Designing a small binder for the ribosomal silencing factor RsfS

This site on RsfS from Chloroflexota mixes two kinds of chemistry. Aromatic and aliphatic side chains, which favor being covered, lie among aspartates and arginines, which need water or a polar partner. A binder of 64 residues has to accommodate both. Every structure and outcome here is computed, with no experiment to confirm it.

Target sequence: MLIIVVLKINNHLIDQIIEIAESKQASDLILLDVSPDCDFADLFIIMSAETKRQIKSILDDIMIELKKNGLDKRRVDGDNTLEWVVIDYGDLIVHIFDEKNREKYSIENVWGKSKEIVRIQ

Starting binder: MLSESERRIQEKKVEYRTYFIRKNPDLSEEELGARIREVFARAEASPDPVQVIRDAYDEVQAQR

Backbone model:
Amino acid sequence: MLIIVVLKINNHLIDQIIEIAESKQASDLILLDVSPDCDFADLFIIMSAETKRQIKSILDDIMIELKKNGLDKRRVDGDNTLEWVVIDYGDLIVHIFDEKNREKYSIENVWGKSKEIVRIQ
Amino acid sequence: MLSESERRIQEKKVEYRTYFIRKNPDLSEEELGARIREVFARAEASPDPVQVIRDAYDEVQAQR
């Protein structure tokens, strides 16, 4: 278990998201600290999946499980196309990409001062 | 494989979309997606996509 020492988000909820993603075979998962130069969020969780069915399954399980633990999403976008899904939890934003768009957007490089906390292939 | 200039465009799209989602909590999910798609489509049709996205970002930042 990774200790996240500078974050305000509950580590248990972050661990749950990662466990869901792994159980559903998401790939290239990154927990990224964007707080040094992102004005609107502290953490991104970024992952890829091979199929729209996988993306939908991951998205639904994350939303269901976090809501059970008292954290409802503020907003979801991209769930009608399942190509790049964004789930806004406030200080935490979850990104679920298909493999093509993960490569295209290179989201982990956008905030130049960001720091990788976790990387799981 | 993306060129350097195309990579920069995609990075600007990431910045815009994540910011727009955060700054517009009261839009319906349907309207949110439609507005983001409009900006990306306009950028892709423009000879200067980065400027289109930058202008859109600035408009969002100026909202009350």

All mutations are in the binder. Each variant is compared with the parent sequence, meaning the best design up to that point.

1. Is predicted binding gained or reduced with leucine in place of Ile21 and asparagine in place of Arg22? Reduced. In the parent, Ile21 rests on the target's Arg75, Asp77 and Val86, while Arg22 forms a salt bridge with target Asp88 and hydrogen bonds to the backbone of target Phe40 and Gly90. The variant has no reliable pose. Short, neutral asparagine probably cannot replace those links, though the leucine may share the blame.

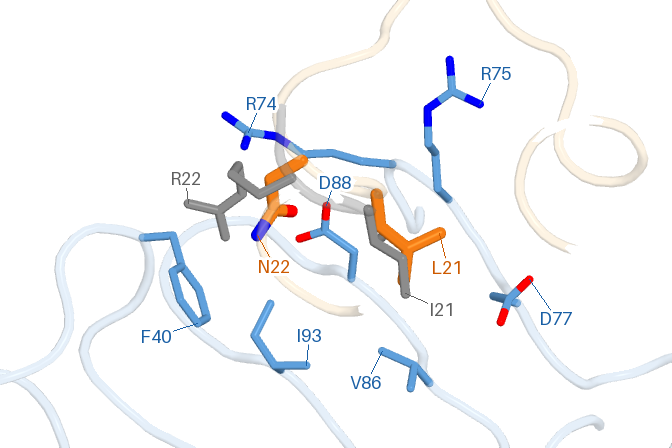
Leucine at 21 and asparagine at 22 near target Phe40, Arg75, Asp77 and Asp88, with old side chains gray, new ones orange and target residues blue. The close-ups each come from a single predicted structure, whose polar contacts are dashed; only those that persist from model to model count as bonds in the text.

2. Should a variant with glutamate in place of both Leu2 and Gln10 be expected to bind better or worse? Worse; predicted binding drops. Both original residues lie against the target's Lys104, and Gln10 also meets its Tyr105. A nearby lysine might seem to invite acids, yet no dependable pose emerges. Burying a charge beside the tyrosine ring could be costly, but the two mutations cannot be separated.

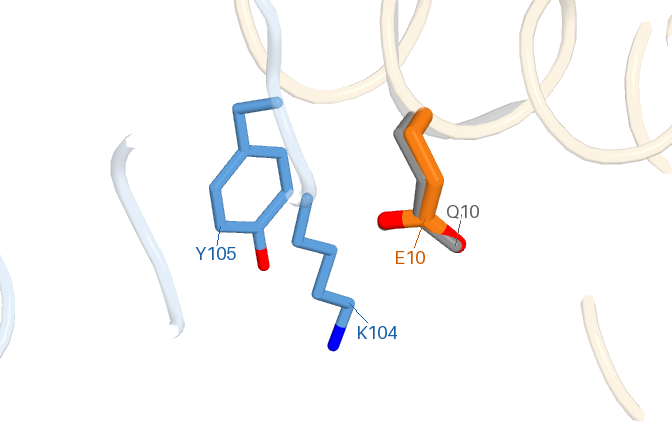
Glutamate in place of Gln10, with target Lys104 and Tyr105.

3. Assume leucine is introduced in place of Ile36. Is binding predicted to drop? Yes, it is. Ile36, on the binder's second helix, only grazes the target's Asp77, yet moving its branch point leaves the binding pose uncertain. So slight a contact does not explain the loss.

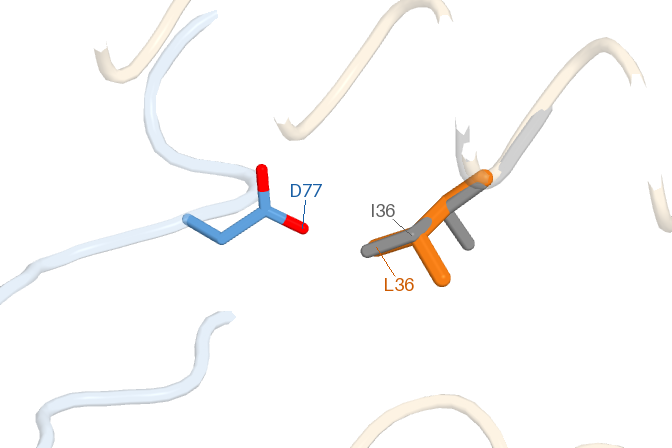
Leucine in place of Ile36, with target Asp77.

4. With glutamine in place of Asn24 and tryptophan in place of Glu29, does the modelled binder hold on any differently? Yes, it loses a great deal of its hold. Asn24, in a loop, just brushes the target's Arg75, and Glu29 sits near the like charge of target Asp79. Removing that repulsion sounds helpful, but the variant finds no convincing pose, and the old contacts do not reveal which mutation is responsible.

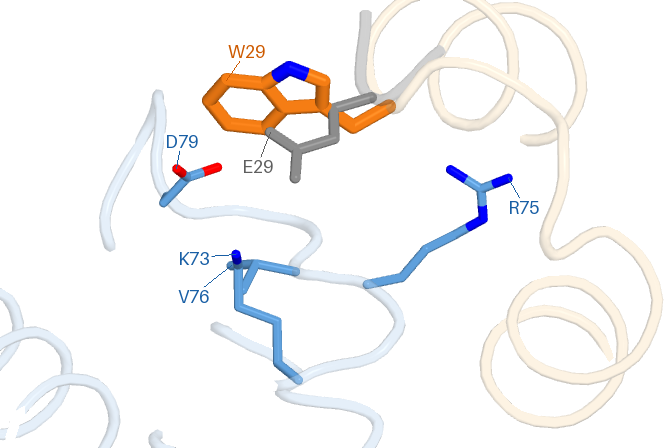
Tryptophan in place of Glu29, with target Arg75, Val76 and Asp79.

5. Does leucine in place of Gln10 raise or lower predicted binding? It raises it. Glutamine on this first helix meets the target's Lys104 and Tyr105, whereas leucine lies against its Tyr105 and Val110, a nonpolar pair that probably suits a hydrocarbon better than an amide. Binder Arg7 and Glu11 also pick up contacts with target Val110 and Trp111 respectively, and binder Lys13 is no longer near the like charge of Lys104. This variant becomes the parent sequence.

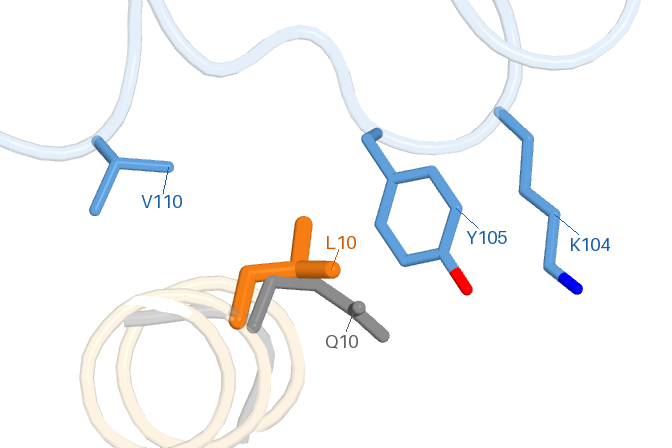
Leucine in place of Gln10, with target Lys104, Tyr105 and Val110 and the old binder laid onto the new pose.

6. Suppose we could order a variant with arginine in place of Glu15 and tyrosine in place of Glu29. Is it predicted to bind better or worse? Better; binding improves. In the parent, these glutamates sit near the target's Asp39 and Asp79 respectively. Arg15 now forms a salt bridge with Asp39, while Tyr29 lies against target Arg74, Asp79 and Asn80 and hydrogen bonds to the Asn80 backbone. Relief of repulsion probably helps, though neither mutation can claim the gain alone. Both are carried forward.

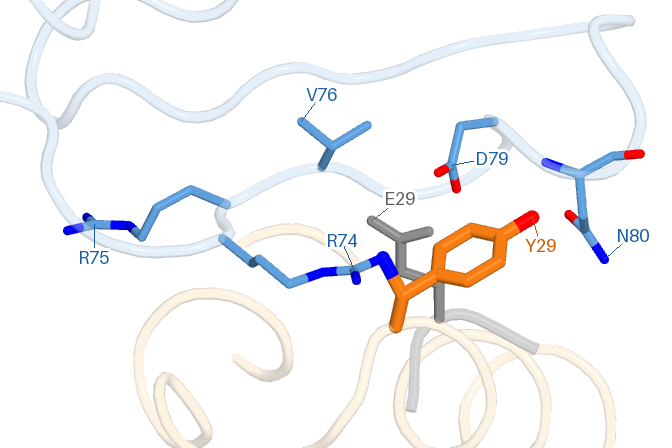
Tyrosine in place of Glu29, with target Arg74, Asp79 and Asn80.

7. Given isoleucine in place of Arg7 and arginine in place of Ile21, is binding expected to fall? Yes, steeply. In the parent, Arg7 rests on the target's Val110, and Ile21 on its Arg75 and Asp77. No trustworthy pose remains. An arginine at 21 might be repelled by Arg75, but the mutation at 7 could matter too.

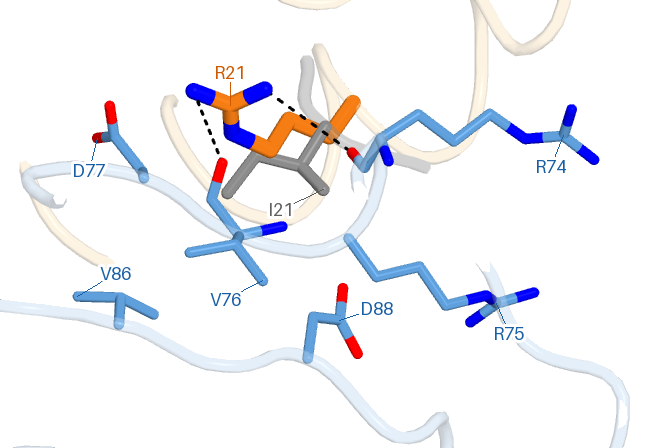
Arginine in place of Ile21, with target Arg75, Asp77 and Asp88.

8. If we put arginine in place of Leu10, does the predicted grip change? Yes, it weakens greatly. Leu10 nestles among the target's Trp84, Tyr105, Ile107 and Val110, and the variant has no settled pose. This single mutation suggests that the greasy patch poorly accommodates a long, charged side chain.

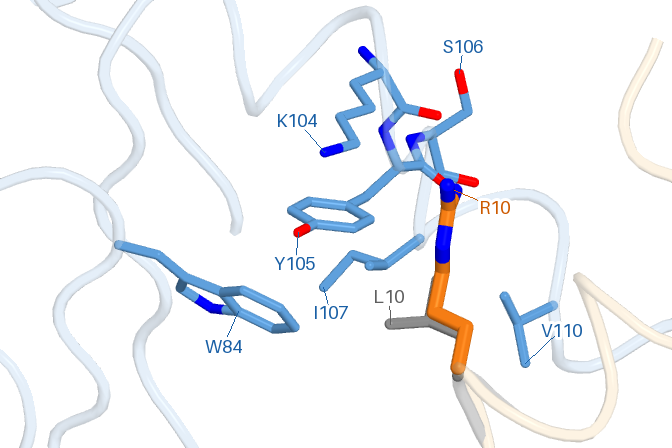
Arginine in place of Leu10, with target Trp84, Tyr105, Ile107 and Val110 and the variant laid onto the earlier design's pose.

9. Is modelled binding gained or reduced with phenylalanine in place of Glu11? Greatly reduced. Glu11 lies against the target's Val110 and Trp111, which might look like good company for a ring, but the variant cannot be placed with confidence. Perhaps this spot admits a slender, flexible chain more readily than a rigid, bulky one.

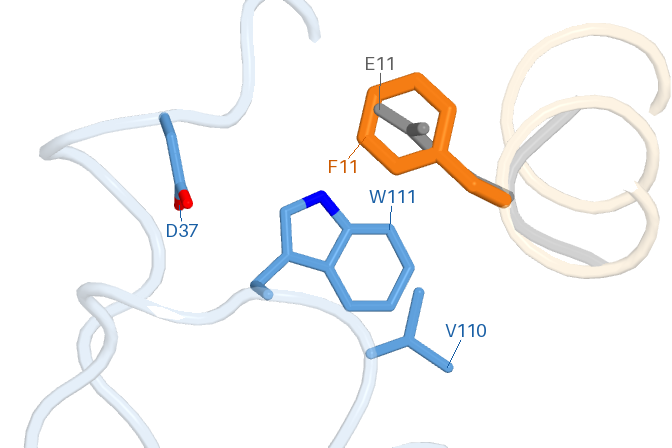
Phenylalanine in place of Glu11, with target Asp37, Val110 and Trp111.

10. Would glycine in place of Met1 and lysine in place of Glu11 make a better or worse predicted binder? Neither; it is about the same. Position 1 makes no lasting contact with either residue. Lys11 keeps the contacts with the target's Val110 and Trp111 and adds a salt bridge to its Asp37, but binder Leu10 slips off Ile107 and Val110, which may cancel any benefit. The parent sequence stays.

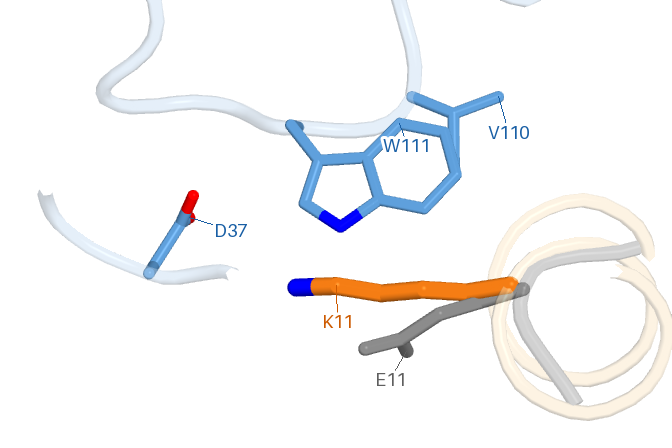
Lysine in place of Glu11, with target Asp37, Val110 and Trp111.

11. Assume isoleucine in place of Arg17. Does computed binding drop? Yes, it drops. Arg17 forms a salt bridge with the target's Asp77 and hydrogen bonds to the backbone of Asp77 and Trp84. Isoleucine rests on target Trp84 and Val86 but can make none of those polar links. Binder Val14 and Thr18 gain some packing while Leu2 and Leu10 lose some, and the exchange apparently does not repay the missing arginine.

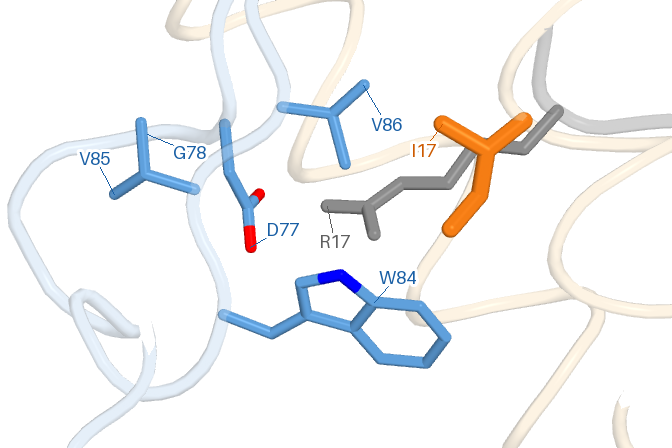
Isoleucine in place of Arg17, with target Asp77, Trp84 and Val86.

12. With histidine in place of Leu2, is the binder expected to hold on any differently? Not really. Histidine keeps leucine's contact with the target's Tyr105 and adds a hydrogen bond to its backbone, while binder Tyr19 loses one to the backbone of target Asp39. The trade seems even, and the parent keeps Leu2.

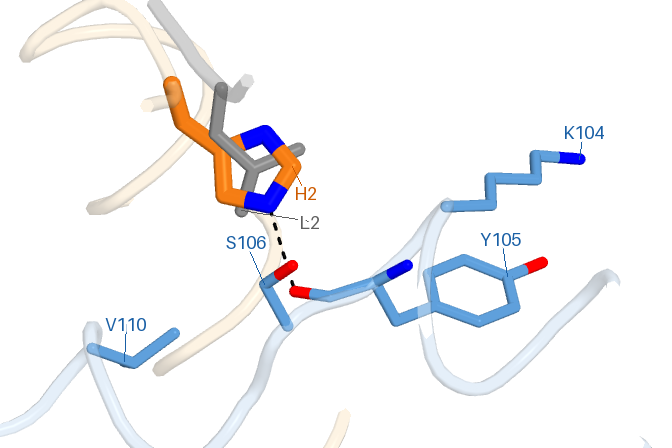
Histidine in place of Leu2, with target Lys104, Tyr105 and Ser106.

13. Do histidine in place of Tyr19 and arginine in place of Ile21 strengthen or weaken predicted binding? They weaken it. Tyr19 touches the target's Phe40 and bonds to its Asp39 backbone, whereas histidine finds no regular partner. Arg21 stays against target Arg75 and forms salt bridges with Asp77 and Asp88, but binder Arg22 stops packing on Asp88. The new arginine may be competing for acids that its neighbors already use, though the lost tyrosine could also contribute.

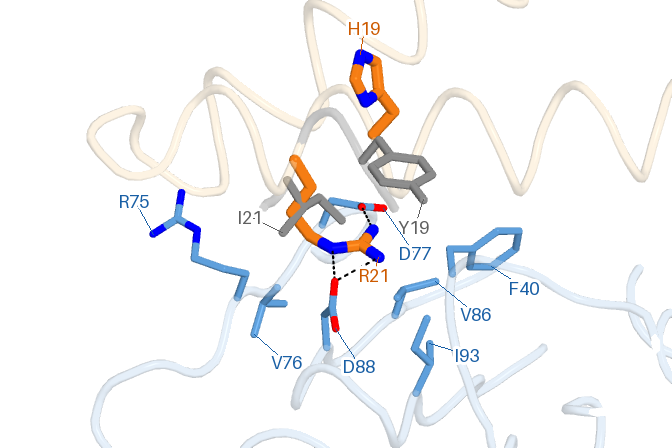
Histidine at 19 and arginine at 21, with target Phe40, Arg75, Asp77 and Asp88.

14. Consider ordering a variant with leucine in place of Lys13 and valine in place of Thr18. Is it predicted to bind better or worse? Better. Valine has threonine's shape with a methyl for the hydroxyl, and it adds the target's Ile93 to the existing contact with target Phe40. Neither residue at 13 touches the target consistently. The binder's own Phe40 now meets target Trp84, and its Glu44 hydrogen bonds to Tyr105, although Tyr19 loses its contacts. Better nonpolar packing is a plausible cause, but neither mutation is tested alone. Both join the parent sequence.

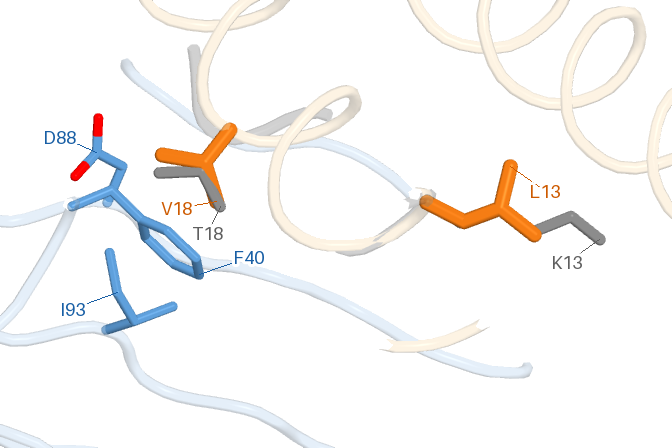
Leucine at 13 and valine at 18, with target Phe40, Asp88 and Ile93.

15. Suppose arginine goes in place of Leu10 and lysine in place of Glu11. Is binding predicted to decline? Yes. Both keep the old packing partners, Arg10 adds hydrogen bonds to the backbone of the target's Lys104 and Tyr105, and Lys11 pairs with its Asp37. However, binder Val14, Val18 and Ile36 lose touch with target Phe40, Ile93 and Asp77 respectively. The new polar links seem to come at the expense of fit elsewhere.

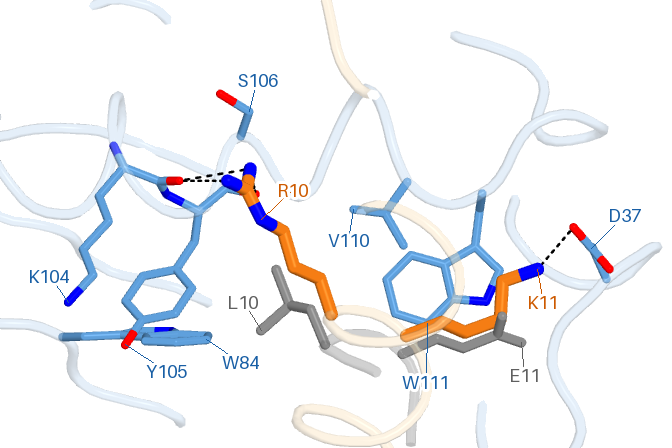
Arginine at 10 and lysine at 11, with target Asp37, Lys104, Tyr105 and Val110.

16. If histidine in place of Tyr19 and arginine in place of Ile21 are tried on the current parent, does the modelled hold change? Yes, it weakens sharply. His19 touches the target's Phe40, which Tyr19 no longer does. Arg21 leaves target Arg75, bonds to the backbone of Arg74 and Val76, and pairs with Asp77. Meanwhile binder Arg17 and Arg22 lose their packing on Asp77 and Asp88 respectively, again suggesting interference among the arginines.

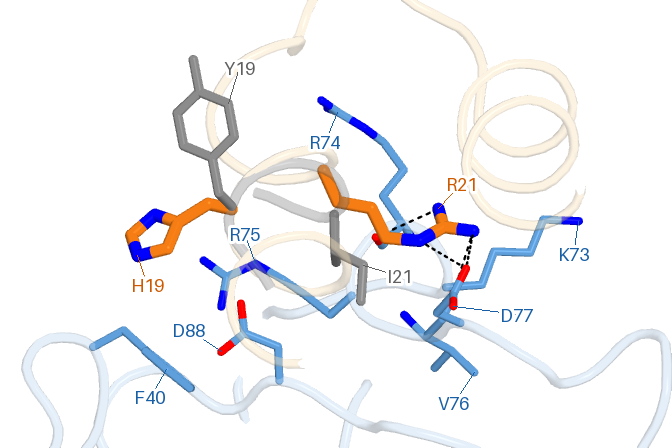
Histidine at 19 and arginine at 21, with target Phe40, Arg74, Val76 and Asp77.

17. Is predicted binding gained or reduced with arginine in place of both Leu10 and Ile21? Reduced, by a wide margin. Arg10 keeps leucine's partners and bonds to the backbone of the target's Lys104 and Tyr105. Arg21 retains only target Arg75, a like charge, and gives up Asp77. Binder Glu44 also loses its bond to Tyr105. Both positions probably prefer a compact hydrocarbon, though their shares of the loss are unknown.

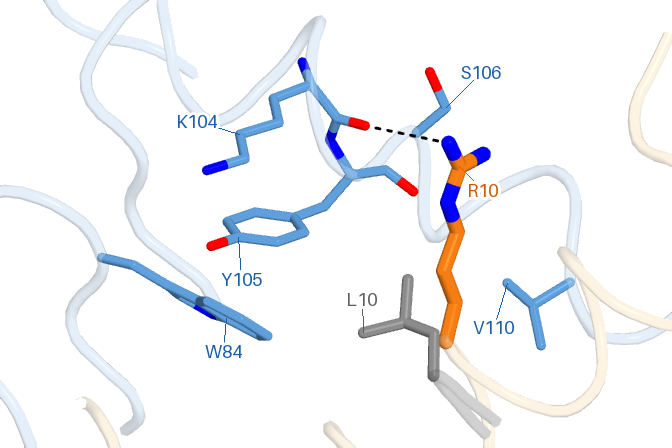
Arginine in place of Leu10, with target Lys104, Tyr105 and Val110.

18. Would lysine in place of Glu11 and arginine in place of Ile21 be expected to bind better or worse? Much worse. Lys11 keeps the target's Val110 and Trp111 but makes no salt bridge here. Arg21 trades target Arg75 for backbone bonds to Arg74 and Val76 and a salt bridge with Asp77, while binder Phe40 and Glu44 lose hold of target Trp84 and Tyr105. Since Lys11 is tolerated in variant 10, the arginine is the likelier cause.

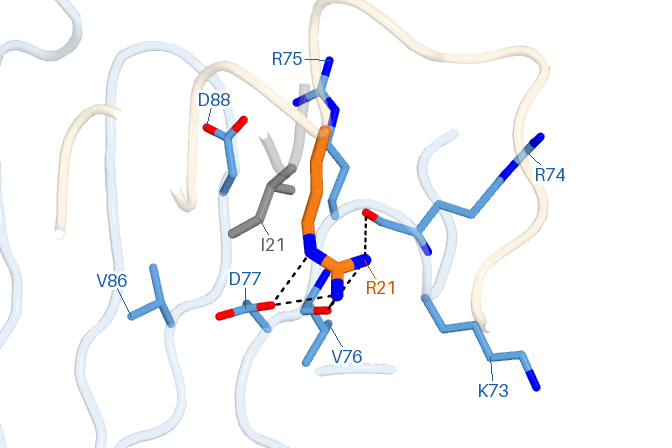
Arginine in place of Ile21, with target Arg74, Val76 and Asp77.

19. Assume phenylalanine in place of Leu10 and leucine in place of Ile36. Is a drop in binding predicted? Yes, a large one. The ring keeps the target's Tyr105 but misses its Val110, and Leu36 only skims Asp77, where isoleucine sits snugly. The binder's Phe40 also leaves target Trp84. Shape seems to matter as well as greasiness, but Leu36 is unfavorable by itself in variant 3, so the ring's part is uncertain.

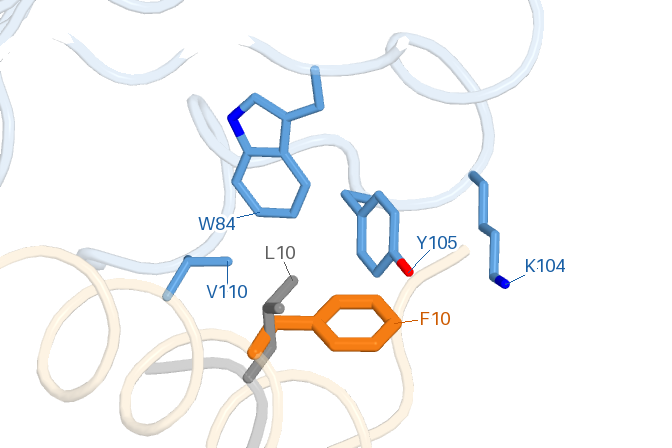
Phenylalanine in place of Leu10, with target Trp84, Tyr105 and Val110.

The best design overall is variant 14, which carries Leu10, Leu13, Arg15, Val18 and Tyr29. It is predicted to bind far better than the starting binder, with a confidently modelled interface.

Final binder: MLSESERRILEKLVRYRVYFIRKNPDLSYEELGARIREVFARAEASPDPVQVIRDAYDEVQAQR

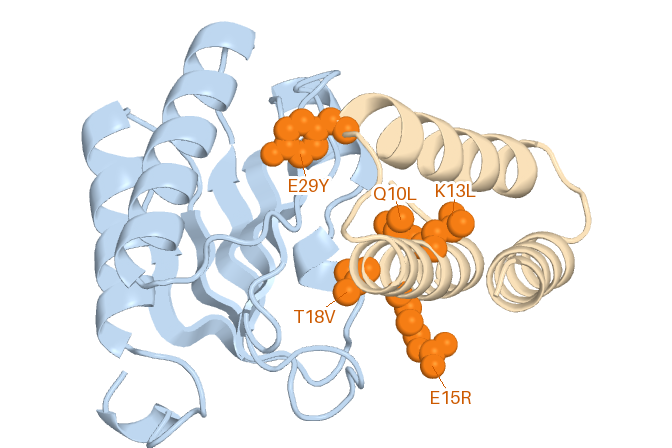
The whole final complex, with the target pale blue, the binder pale orange and side chains that differ from the start as orange spheres.

The predictions favor a first helix that lays compact nonpolar side chains on the target: Leu10 on Tyr105 and Val110, Val14 on Phe40, Trp84 and Trp111, and Val18 on Phe40 and Ile93, with Ile21 against Arg75 and Asp77. Beside them, binder arginines at 15, 17 and 22 pair with target Asp39, Asp77 and Asp88, the latter two arginines also bonding to the target's backbone. From the second helix, Tyr29 meets target Val76 and Asp79, Leu32 and Ile36 cover Asp77, the binder's Phe40 rests on Trp84, and Glu44 bonds to Tyr105. The single mutations best supporting this picture are those at 10 and 17.

The predictions disfavor charge at binder position 10, phenylalanine at 11, isoleucine at 17, leucine at 36 and, probably, acids facing the target's aspartates from 15 or 29. Every variant with arginine at 21 also fares worse, though it never appears alone. Positions 2 and 11 tolerate histidine and lysine without gain. An extra salt bridge or hydrogen bond appears worthwhile only where the surrounding packing survives.